The target is a flavin reductase from Pseudomonadota.

Target sequence: MPELNPAEFRHAASRFTTGVTVITSLARNKEIIGMTANSFMTVSLSPPTVLVSVMNGRTLNAIEHSGKFAINVLPAAAKDISNHFAGRPVPGLTPDFAKSRGMPKLKEAIAYFDCRIEKFIQVADHTLLVAKVNDCCYKDVEDPLIFFSSQYHSLNAEI

Starting nanobody, numbered sequentially like the target: QVQLVESGGGLVQAGGSLRLSCAASGFTFDNYFMWWYRQAPGKEREWVAAIYTGDGSTWYADSVKGRFTISRDNAKNTVYLQMNSLKPEDTAVYYCNVENADINKPYFSYWGQGTQVTVSA

Predicted structure:
Amino acid sequence: MPELNPAEFRHAASRFTTGVTVITSLARNKEIIGMTANSFMTVSLSPPTVLVSVMNGRTLNAIEHSGKFAINVLPAAAKDISNHFAGRPVPGLTPDFAKSRGMPKLKEAIAYFDCRIEKFIQVADHTLLVAKVNDCCYKDVEDPLIFFSSQYHSLNAEI
Amino acid sequence: QVQLVESGGGLVQAGGSLRLSCAASGFTFDNYFMWWYRQAPGKEREWVAAIYTGDGSTWYADSVKGRFTISRDNAKNTVYLQMNSLKPEDTAVYYCNVENADINKPYFSYWGQGTQVTVSA
Repeated sequence: MPELNPAEFRHAASRFTTGVTVITSLARNKEIIGMTANSFMTVSLSPPTVLVSVMNGRTLNAIEHSGKFAINVLPAAAKDISNHFAGRPVPGLTPDFAKSRGMPKLKEAIAYFDCRIEKFIQVADHTLLVAKVNDCCYKDVEDPLIFFSSQYHSLNAEI
Repeated sequence: QVQLVESGGGLVQAGGSLRLSCAASGFTFDNYFMWWYRQAPGKEREWVAAIYTGDGSTWYADSVKGRFTISRDNAKNTVYLQMNSLKPEDTAVYYCNVENADINKPYFSYWGQGTQVTVSA
């Protein structure tokens, strides 16, 4: 059976629209670490449970050590923040963090979930993070950053 | 910021060999795909070979399978295309491409400027 070309799979997957998040945690040296992810999903209201898929790497290692992370949902204006945490550094950009009792919270986040790991599930080169939500907050007034067709978008008119 | 610089192209007689290099810099991805593409005069750009940095998996177009080998030097952040048994139909500009491997991150793709390979009969 011919192996599926990864570009074909990616192109098909790109037809599915997502929001954009930054997953944040603390490294052993208490340095803030984060990664952009569009794999966030809600799982359950009771208990409050979320899931995110993360690639093996530095952010996952920090989360494995601490057992904690936060999810920061990005607004439409924050594509530079998304690029920064996706490994595309933006010259002069310094991410701005709000006061938080939990894992690091981006000031511009339109929703924030402070999470404690319940289960790790390793799948190929990713790990699914199943986590309980300790605390969350949100803003009502800003539109979300949207990812579709390998590009960033903002909302248009309601249909 | 992201830069891909291809080298190693040139003129070679049919049956000969060339090794292309692509030096990459300016990105901080955990794992990524590196591709070689080519574009002959009057034709659309087509993929030739790919390598995934996570596990070293490789892919080849049918037209080059068995003749071309893609490889990587992690220490130098450089990808190579060893082209053996070259044919006149391999004449093209060869481009290096990098793209993120993490389907759960926003997509990006960067291209080099290309290097000419000319295979004479």

All structures and binding effects described here are computed, and none has been tested by experiment.

Trial 1: What does Phe29→Asn/Ile103→Ser do in the nanobody's CDR1 and CDR3 loops?

Result: Predicted binding is about the same, so the starting design remains the baseline, the best design so far. Position 29 gives up its contact with the target's Gly87 and Arg88. Ile103 rests against target Phe9 and Ala13, whereas the smaller serine only grazes Arg10, Asn38 and His126. Gains elsewhere may offset these losses, including a salt bridge from the binder's Glu99 to target Arg10.

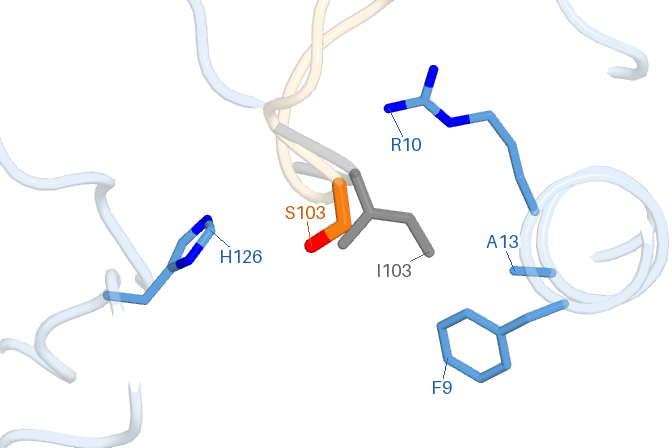
Ile103→Ser near target Phe9, Arg10, Ala13 and His126, with the old side chain gray, the new one orange and the target's residues blue. Only one of the repeated predictions is pictured each time, with dashes for its possible hydrogen bonds; the discussion ignores those that don't recur across predictions.

Trial 2: How does the binder respond to Gly26→Val/Trp59→Lys, in CDR1 and CDR2?

Result: The modelled interface deteriorates, and the pair is dropped. In the baseline, Gly26 just brushes the target's Pro89, while Trp59 lies against its Pro6. The variant cannot be placed reliably on the target. Lysine may be a poor substitute for an aromatic ring beside proline, or valine may restrict a backbone that glycine leaves flexible.

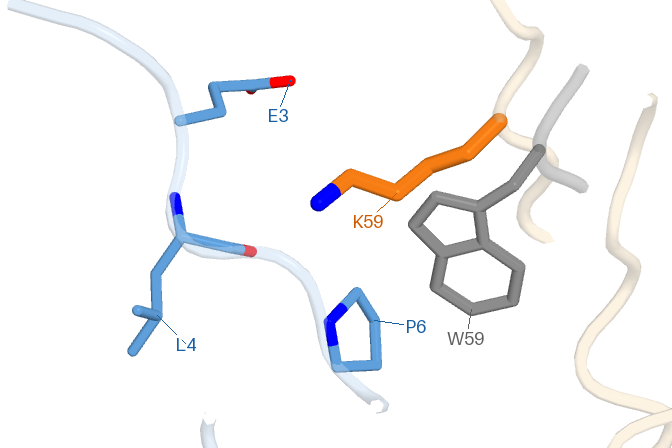
Trp59→Lys beside target Glu3, Leu4 and Pro6.

Trial 3: What happens with Pro106→Ile/Phe108→Asn in CDR3?

Result: Predicted affinity is lower, and the baseline stands. The binder's Pro106 nestles among target Thr36, Phe147 and Tyr152, and its Phe108 leans on target Arg88. The variant's position is too uncertain to show new contacts. Both mutations remove a nonpolar ring from the interface, and their effects cannot be separated.

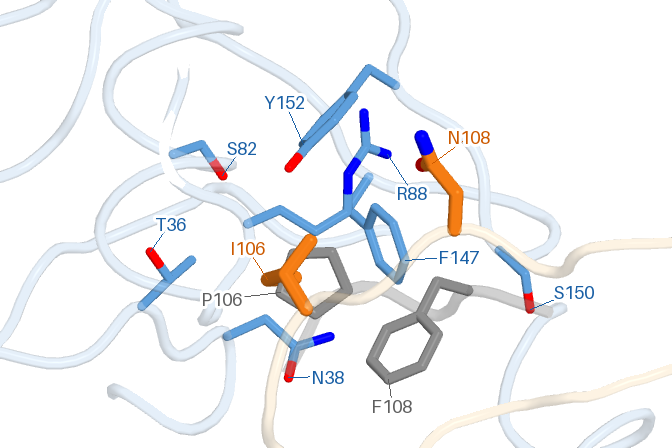
Pro106→Ile/Phe108→Asn among target Thr36, Arg88, Phe147 and Tyr152.

Trial 4: What is the effect of Phe33→Ser in CDR1?

Result: This mutation is expected to reduce affinity and is set aside. Like Trp59, the binder's Phe33 touches the target's Pro6, and with serine the model finds no dependable binding arrangement. Aromatic faces pair well with proline rings, so a small polar side chain probably leaves too little surface here.

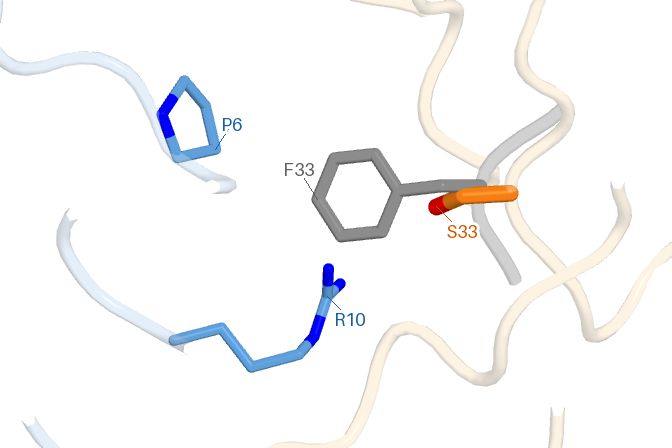
Phe33→Ser near target Pro6 and Arg10.

Trial 5: How does Tyr107→Trp in CDR3 fare?

Result: Predicted binding is stronger, and this variant becomes the baseline. Tyrosine touches the target's Arg10 and Ser150, while tryptophan keeps only Arg10. Its broader ring may offer a better surface for arginine's flat, charged end. The surroundings shift too: the binder's Glu99 forms a salt bridge with Arg10, and its Lys105 moves from target Met35 to Ala86, so the benefit may be partly indirect.

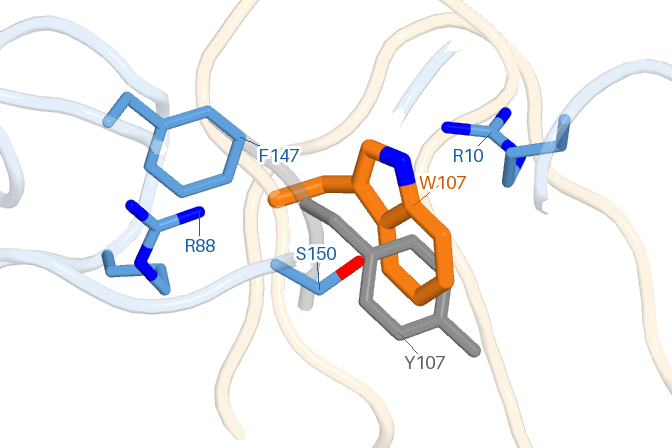
Tyr107→Trp with target Arg10, Arg88, Phe147 and Ser150.

Trial 6: What follows from Pro106→Gly in CDR3?

Result: The modelled interface deteriorates sharply, so proline stays. In the current baseline, Pro106 sits in a pocket formed by target Val20, Thr36, Asn38, Phe147 and Tyr152, and its backbone hydrogen bonds to target Arg88. No convincing complex emerges with glycine, which would both empty the pocket and loosen the loop.

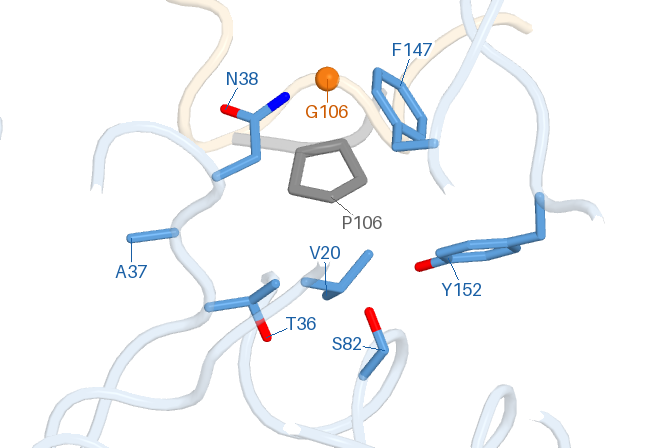
Pro106→Gly among target Val20, Thr36, Asn38, Phe147 and Tyr152.

Trial 7: What does Tyr110→Arg change at the end of CDR3?

Result: Predicted binding is weaker, and the mutation is discarded. The binder's Tyr110 both lies against the target's Arg88 and hydrogen bonds to it. The variant's placement is unreliable, but putting one positive charge beside another is a plausible cause of the decline.

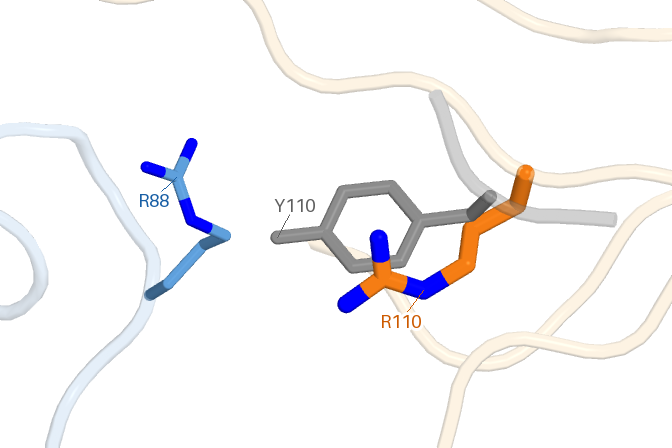
Tyr110→Arg next to target Arg88.

Trial 8: How does the design respond to Pro106→Phe in CDR3?

Result: Predicted affinity is much lower, leaving the baseline in place. Proline's snug fit against target Val20, Thr36, Phe147 and Tyr152 gives way to a complex the model cannot resolve. Phenylalanine is nonpolar but much bulkier, and it lacks proline's backbone constraint. Together with the glycine result, this suggests that shape matters more here than hydrophobicity alone.

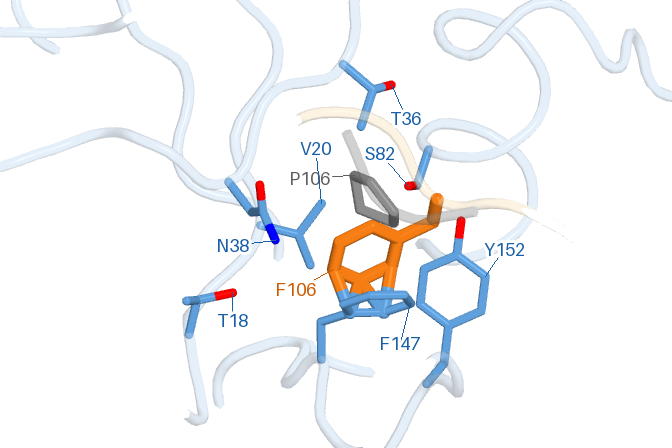
Pro106→Phe among target Val20, Thr36, Phe147 and Tyr152.

Trial 9: What comes of Asp102→Gly in CDR3?

Result: A large drop in affinity is predicted, and aspartate is retained. The binder's Asp102 touches target Met55 and hydrogen bonds to target His126. Glycine has no side chain for either job, and the variant has no well-defined position on the target. Added loop flexibility may compound the loss.

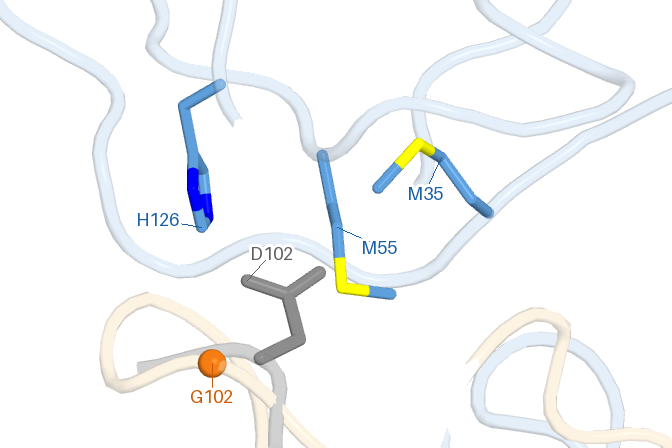
Asp102→Gly near target Met35, Met55 and His126.

Trial 10: What happens with Phe108→Glu in CDR3?

Result: The modelled interface improves, giving a new baseline. Phenylalanine contacts the target's Arg88, Phe147, Ser150, Gln151 and Tyr152. Glutamate keeps Gln151 and Tyr152, adds a salt bridge to target Lys79, and hydrogen bonds to Arg88 through its backbone. A negative charge seems to suit this basic neighborhood well enough to outweigh the lost ring. Elsewhere, the binder's Tyr37 and Trp47 reach target His11 and Ala7, respectively, while its Thr28 loses its hydrogen bonding to target Gly87.

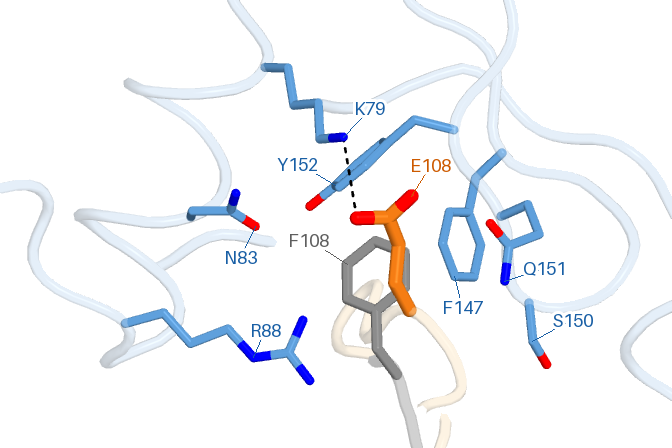
Phe108→Glu with target Lys79, Arg88, Gln151 and Tyr152.

Trial 11: How does Phe33→Tyr/Asn104→Tyr, spanning CDR1 and CDR3, affect the design?

Result: Predicted binding is weaker, so neither mutation is kept. Tyr33 meets the target's Pro6 just as phenylalanine does. Tyr104 preserves the backbone pairing with target Asn38, but only presses against target Ser53 and His126, where asparagine forms hydrogen bonds. The binder's Glu108 also loses its backbone bond to target Arg88. Position 104 is the likelier cause, though it is not tested alone.

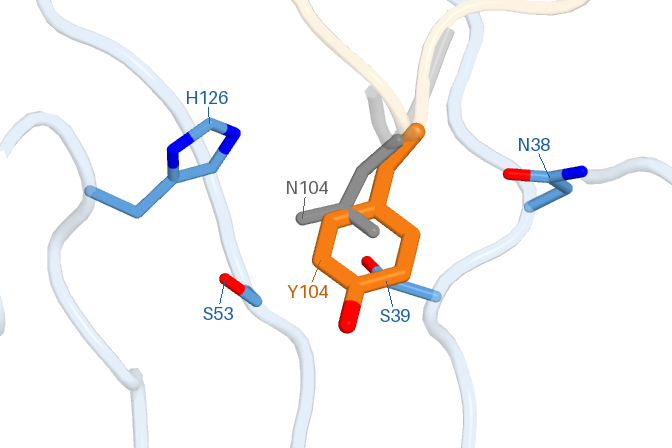
Asn104→Tyr among target Asn38, Ser39, Ser53 and His126.

Trial 12: What is the effect of Lys105→Phe/Trp107→Tyr in CDR3?

Result: The pair is expected to reduce affinity greatly and is dropped. Phe105 keeps lysine's contact with target Ala86 and adds Thr36. Trp107 lies against target Arg88 in this baseline, and tyrosine holds that contact while adding a hydrogen bond. Nearby, the binder's Pro106 trades its packing against target Tyr152 for a backbone hydrogen bond, and Glu108 again loses its bond to Arg88. These shifts do not readily explain so large a decline, although the reversal at 107 undoes an earlier gain.

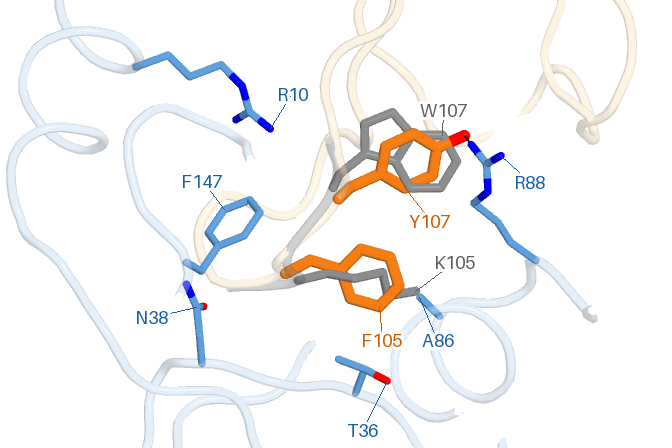
Lys105→Phe/Trp107→Tyr near target Thr36, Ala86 and Arg88.

Trial 13: What does Pro106→Ala do in CDR3?

Result: Predicted affinity falls steeply, and the baseline is unchanged. Pro106 here touches target Val20, Thr36, Ala37, Asn38, Phe147 and Tyr152, while the alanine variant cannot be positioned with any certainty. With smaller and larger replacements both faring poorly, proline's ring probably supplies the fit to the pocket as well as the bend in the loop.

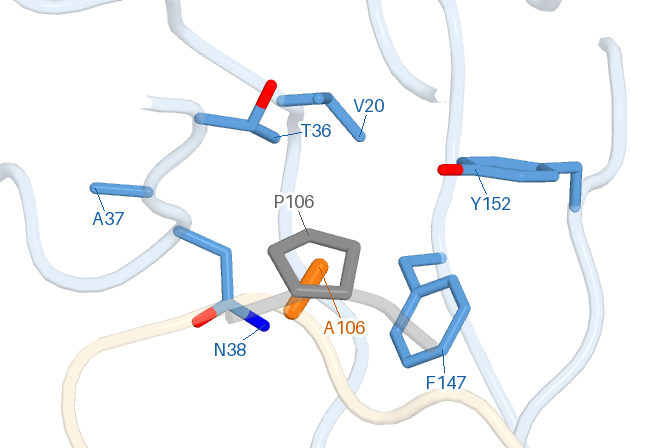
Pro106→Ala, with the variant laid onto the earlier design's pose, among target Val20, Thr36, Phe147 and Tyr152.

Trial 14: How does Ser109→Thr in CDR3 fare?

Result: The modelled interface is essentially no better or worse, so serine stays. Both residues make a backbone-to-backbone hydrogen bond with target Ser150, which may be why an extra methyl group matters little. The binder's Thr28 regains its backbone bond to target Gly87, while its Tyr37 loses touch with target His11.

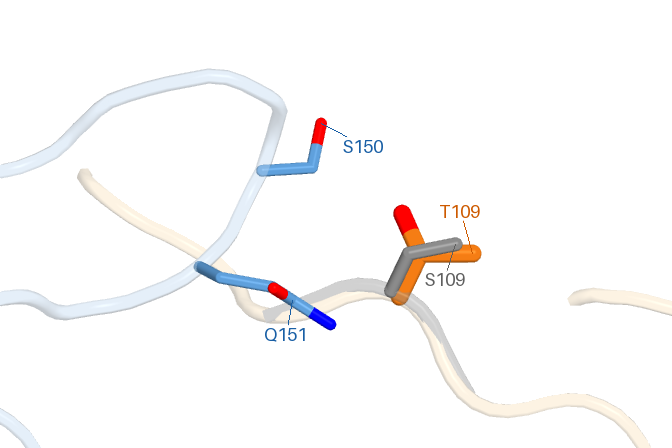
Ser109→Thr beside target Ser150 and Gln151.

Trial 15: What follows from Glu99→Val near the start of CDR3?

Result: The mutation is expected to enhance affinity and joins the baseline. Glutamate both touches target Arg10 and forms a salt bridge with it, whereas valine keeps only the packing. The contacts alone do not explain the gain. Possibly the salt bridge does not repay the cost of stripping water from a charged group, or valine better supports the base of the loop.

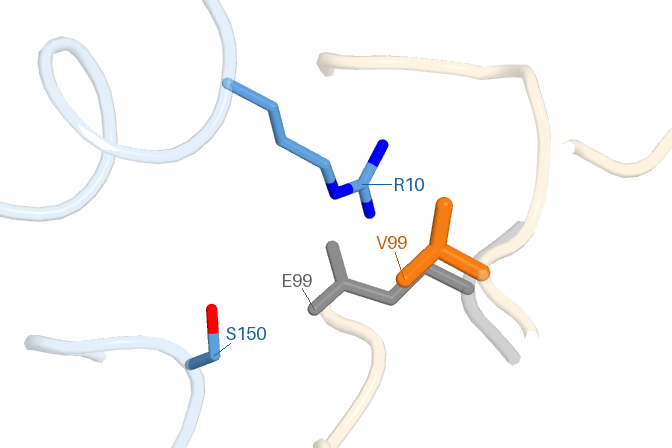
Glu99→Val near target Arg10 and Ser150.

Trial 16: What happens with Asn100→Pro/Lys105→Arg in CDR3?

Result: Predicted binding is stronger, and both mutations are carried forward. Pro100 keeps asparagine's backbone hydrogen bond to target Arg10 and may stiffen the loop. Arg105 touches target Ala86 as lysine does, but also hydrogen bonds to its backbone. Farther off, the binder's Val2 meets target Arg88, and its Thr28 resumes hydrogen bonding to target Gly87. Either mutation, or both, could account for the improvement.

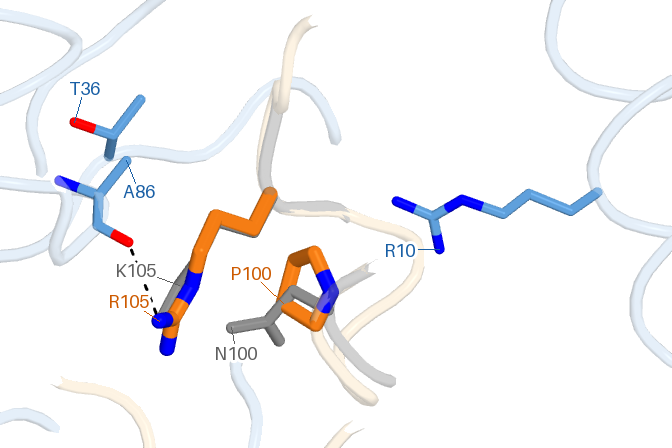
Asn100→Pro/Lys105→Arg with target Arg10, Thr36 and Ala86.

That variant is the best design overall. It carries Glu99→Val/Asn100→Pro/Lys105→Arg/Tyr107→Trp/Phe108→Glu, all in CDR3, and is predicted to bind far more strongly than the starting nanobody, with a confidently modelled interface.

Final sequence: QVQLVESGGGLVQAGGSLRLSCAASGFTFDNYFMWWYRQAPGKEREWVAAIYTGDGSTWYADSVKGRFTISRDNAKNTVYLQMNSLKPEDTAVYYCNVVPADINRPWESYWGQGTQVTVSA

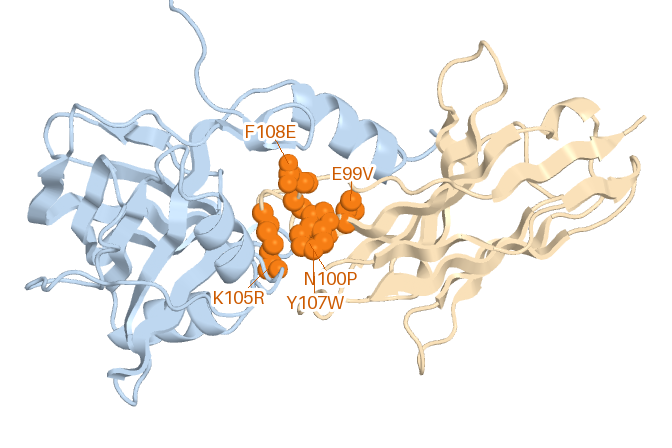
The whole final complex, with the target pale blue, the binder pale orange and the side chains that differ from the start shown as orange spheres.

Against this target, the predictions favor an interface carried mainly by CDR3, with proline at binder position 106 filling the pocket lined by target Val20, Thr36, Phe147 and Tyr152. Beside it, they favor compact polar side chains: the binder's Asp102 bonding to target His126, and its Asn104 to target Ser53 and His126.

The target's basic residues call for different partners. The models prefer glutamate at binder position 108 for Lys79, the binder's aromatic Trp107 and Tyr110 for Arg88, and valine over glutamate at 99 for Arg10. Pro100 and Arg105 are favored as a pair, bonding to target Arg10 and the Ala86 backbone, respectively. Outside CDR3, the binder's Phe33 and Trp59 provide aromatic cover for target Pro6, while position 109 accepts serine or threonine.

The predictions argue most strongly against replacing the binder's Pro106 or stripping the side chain from Asp102. They also disfavor serine at 33 and arginine at 110 and, on the weaker evidence of paired mutations, lysine at 59 and bulky aromatics at 104 or 105.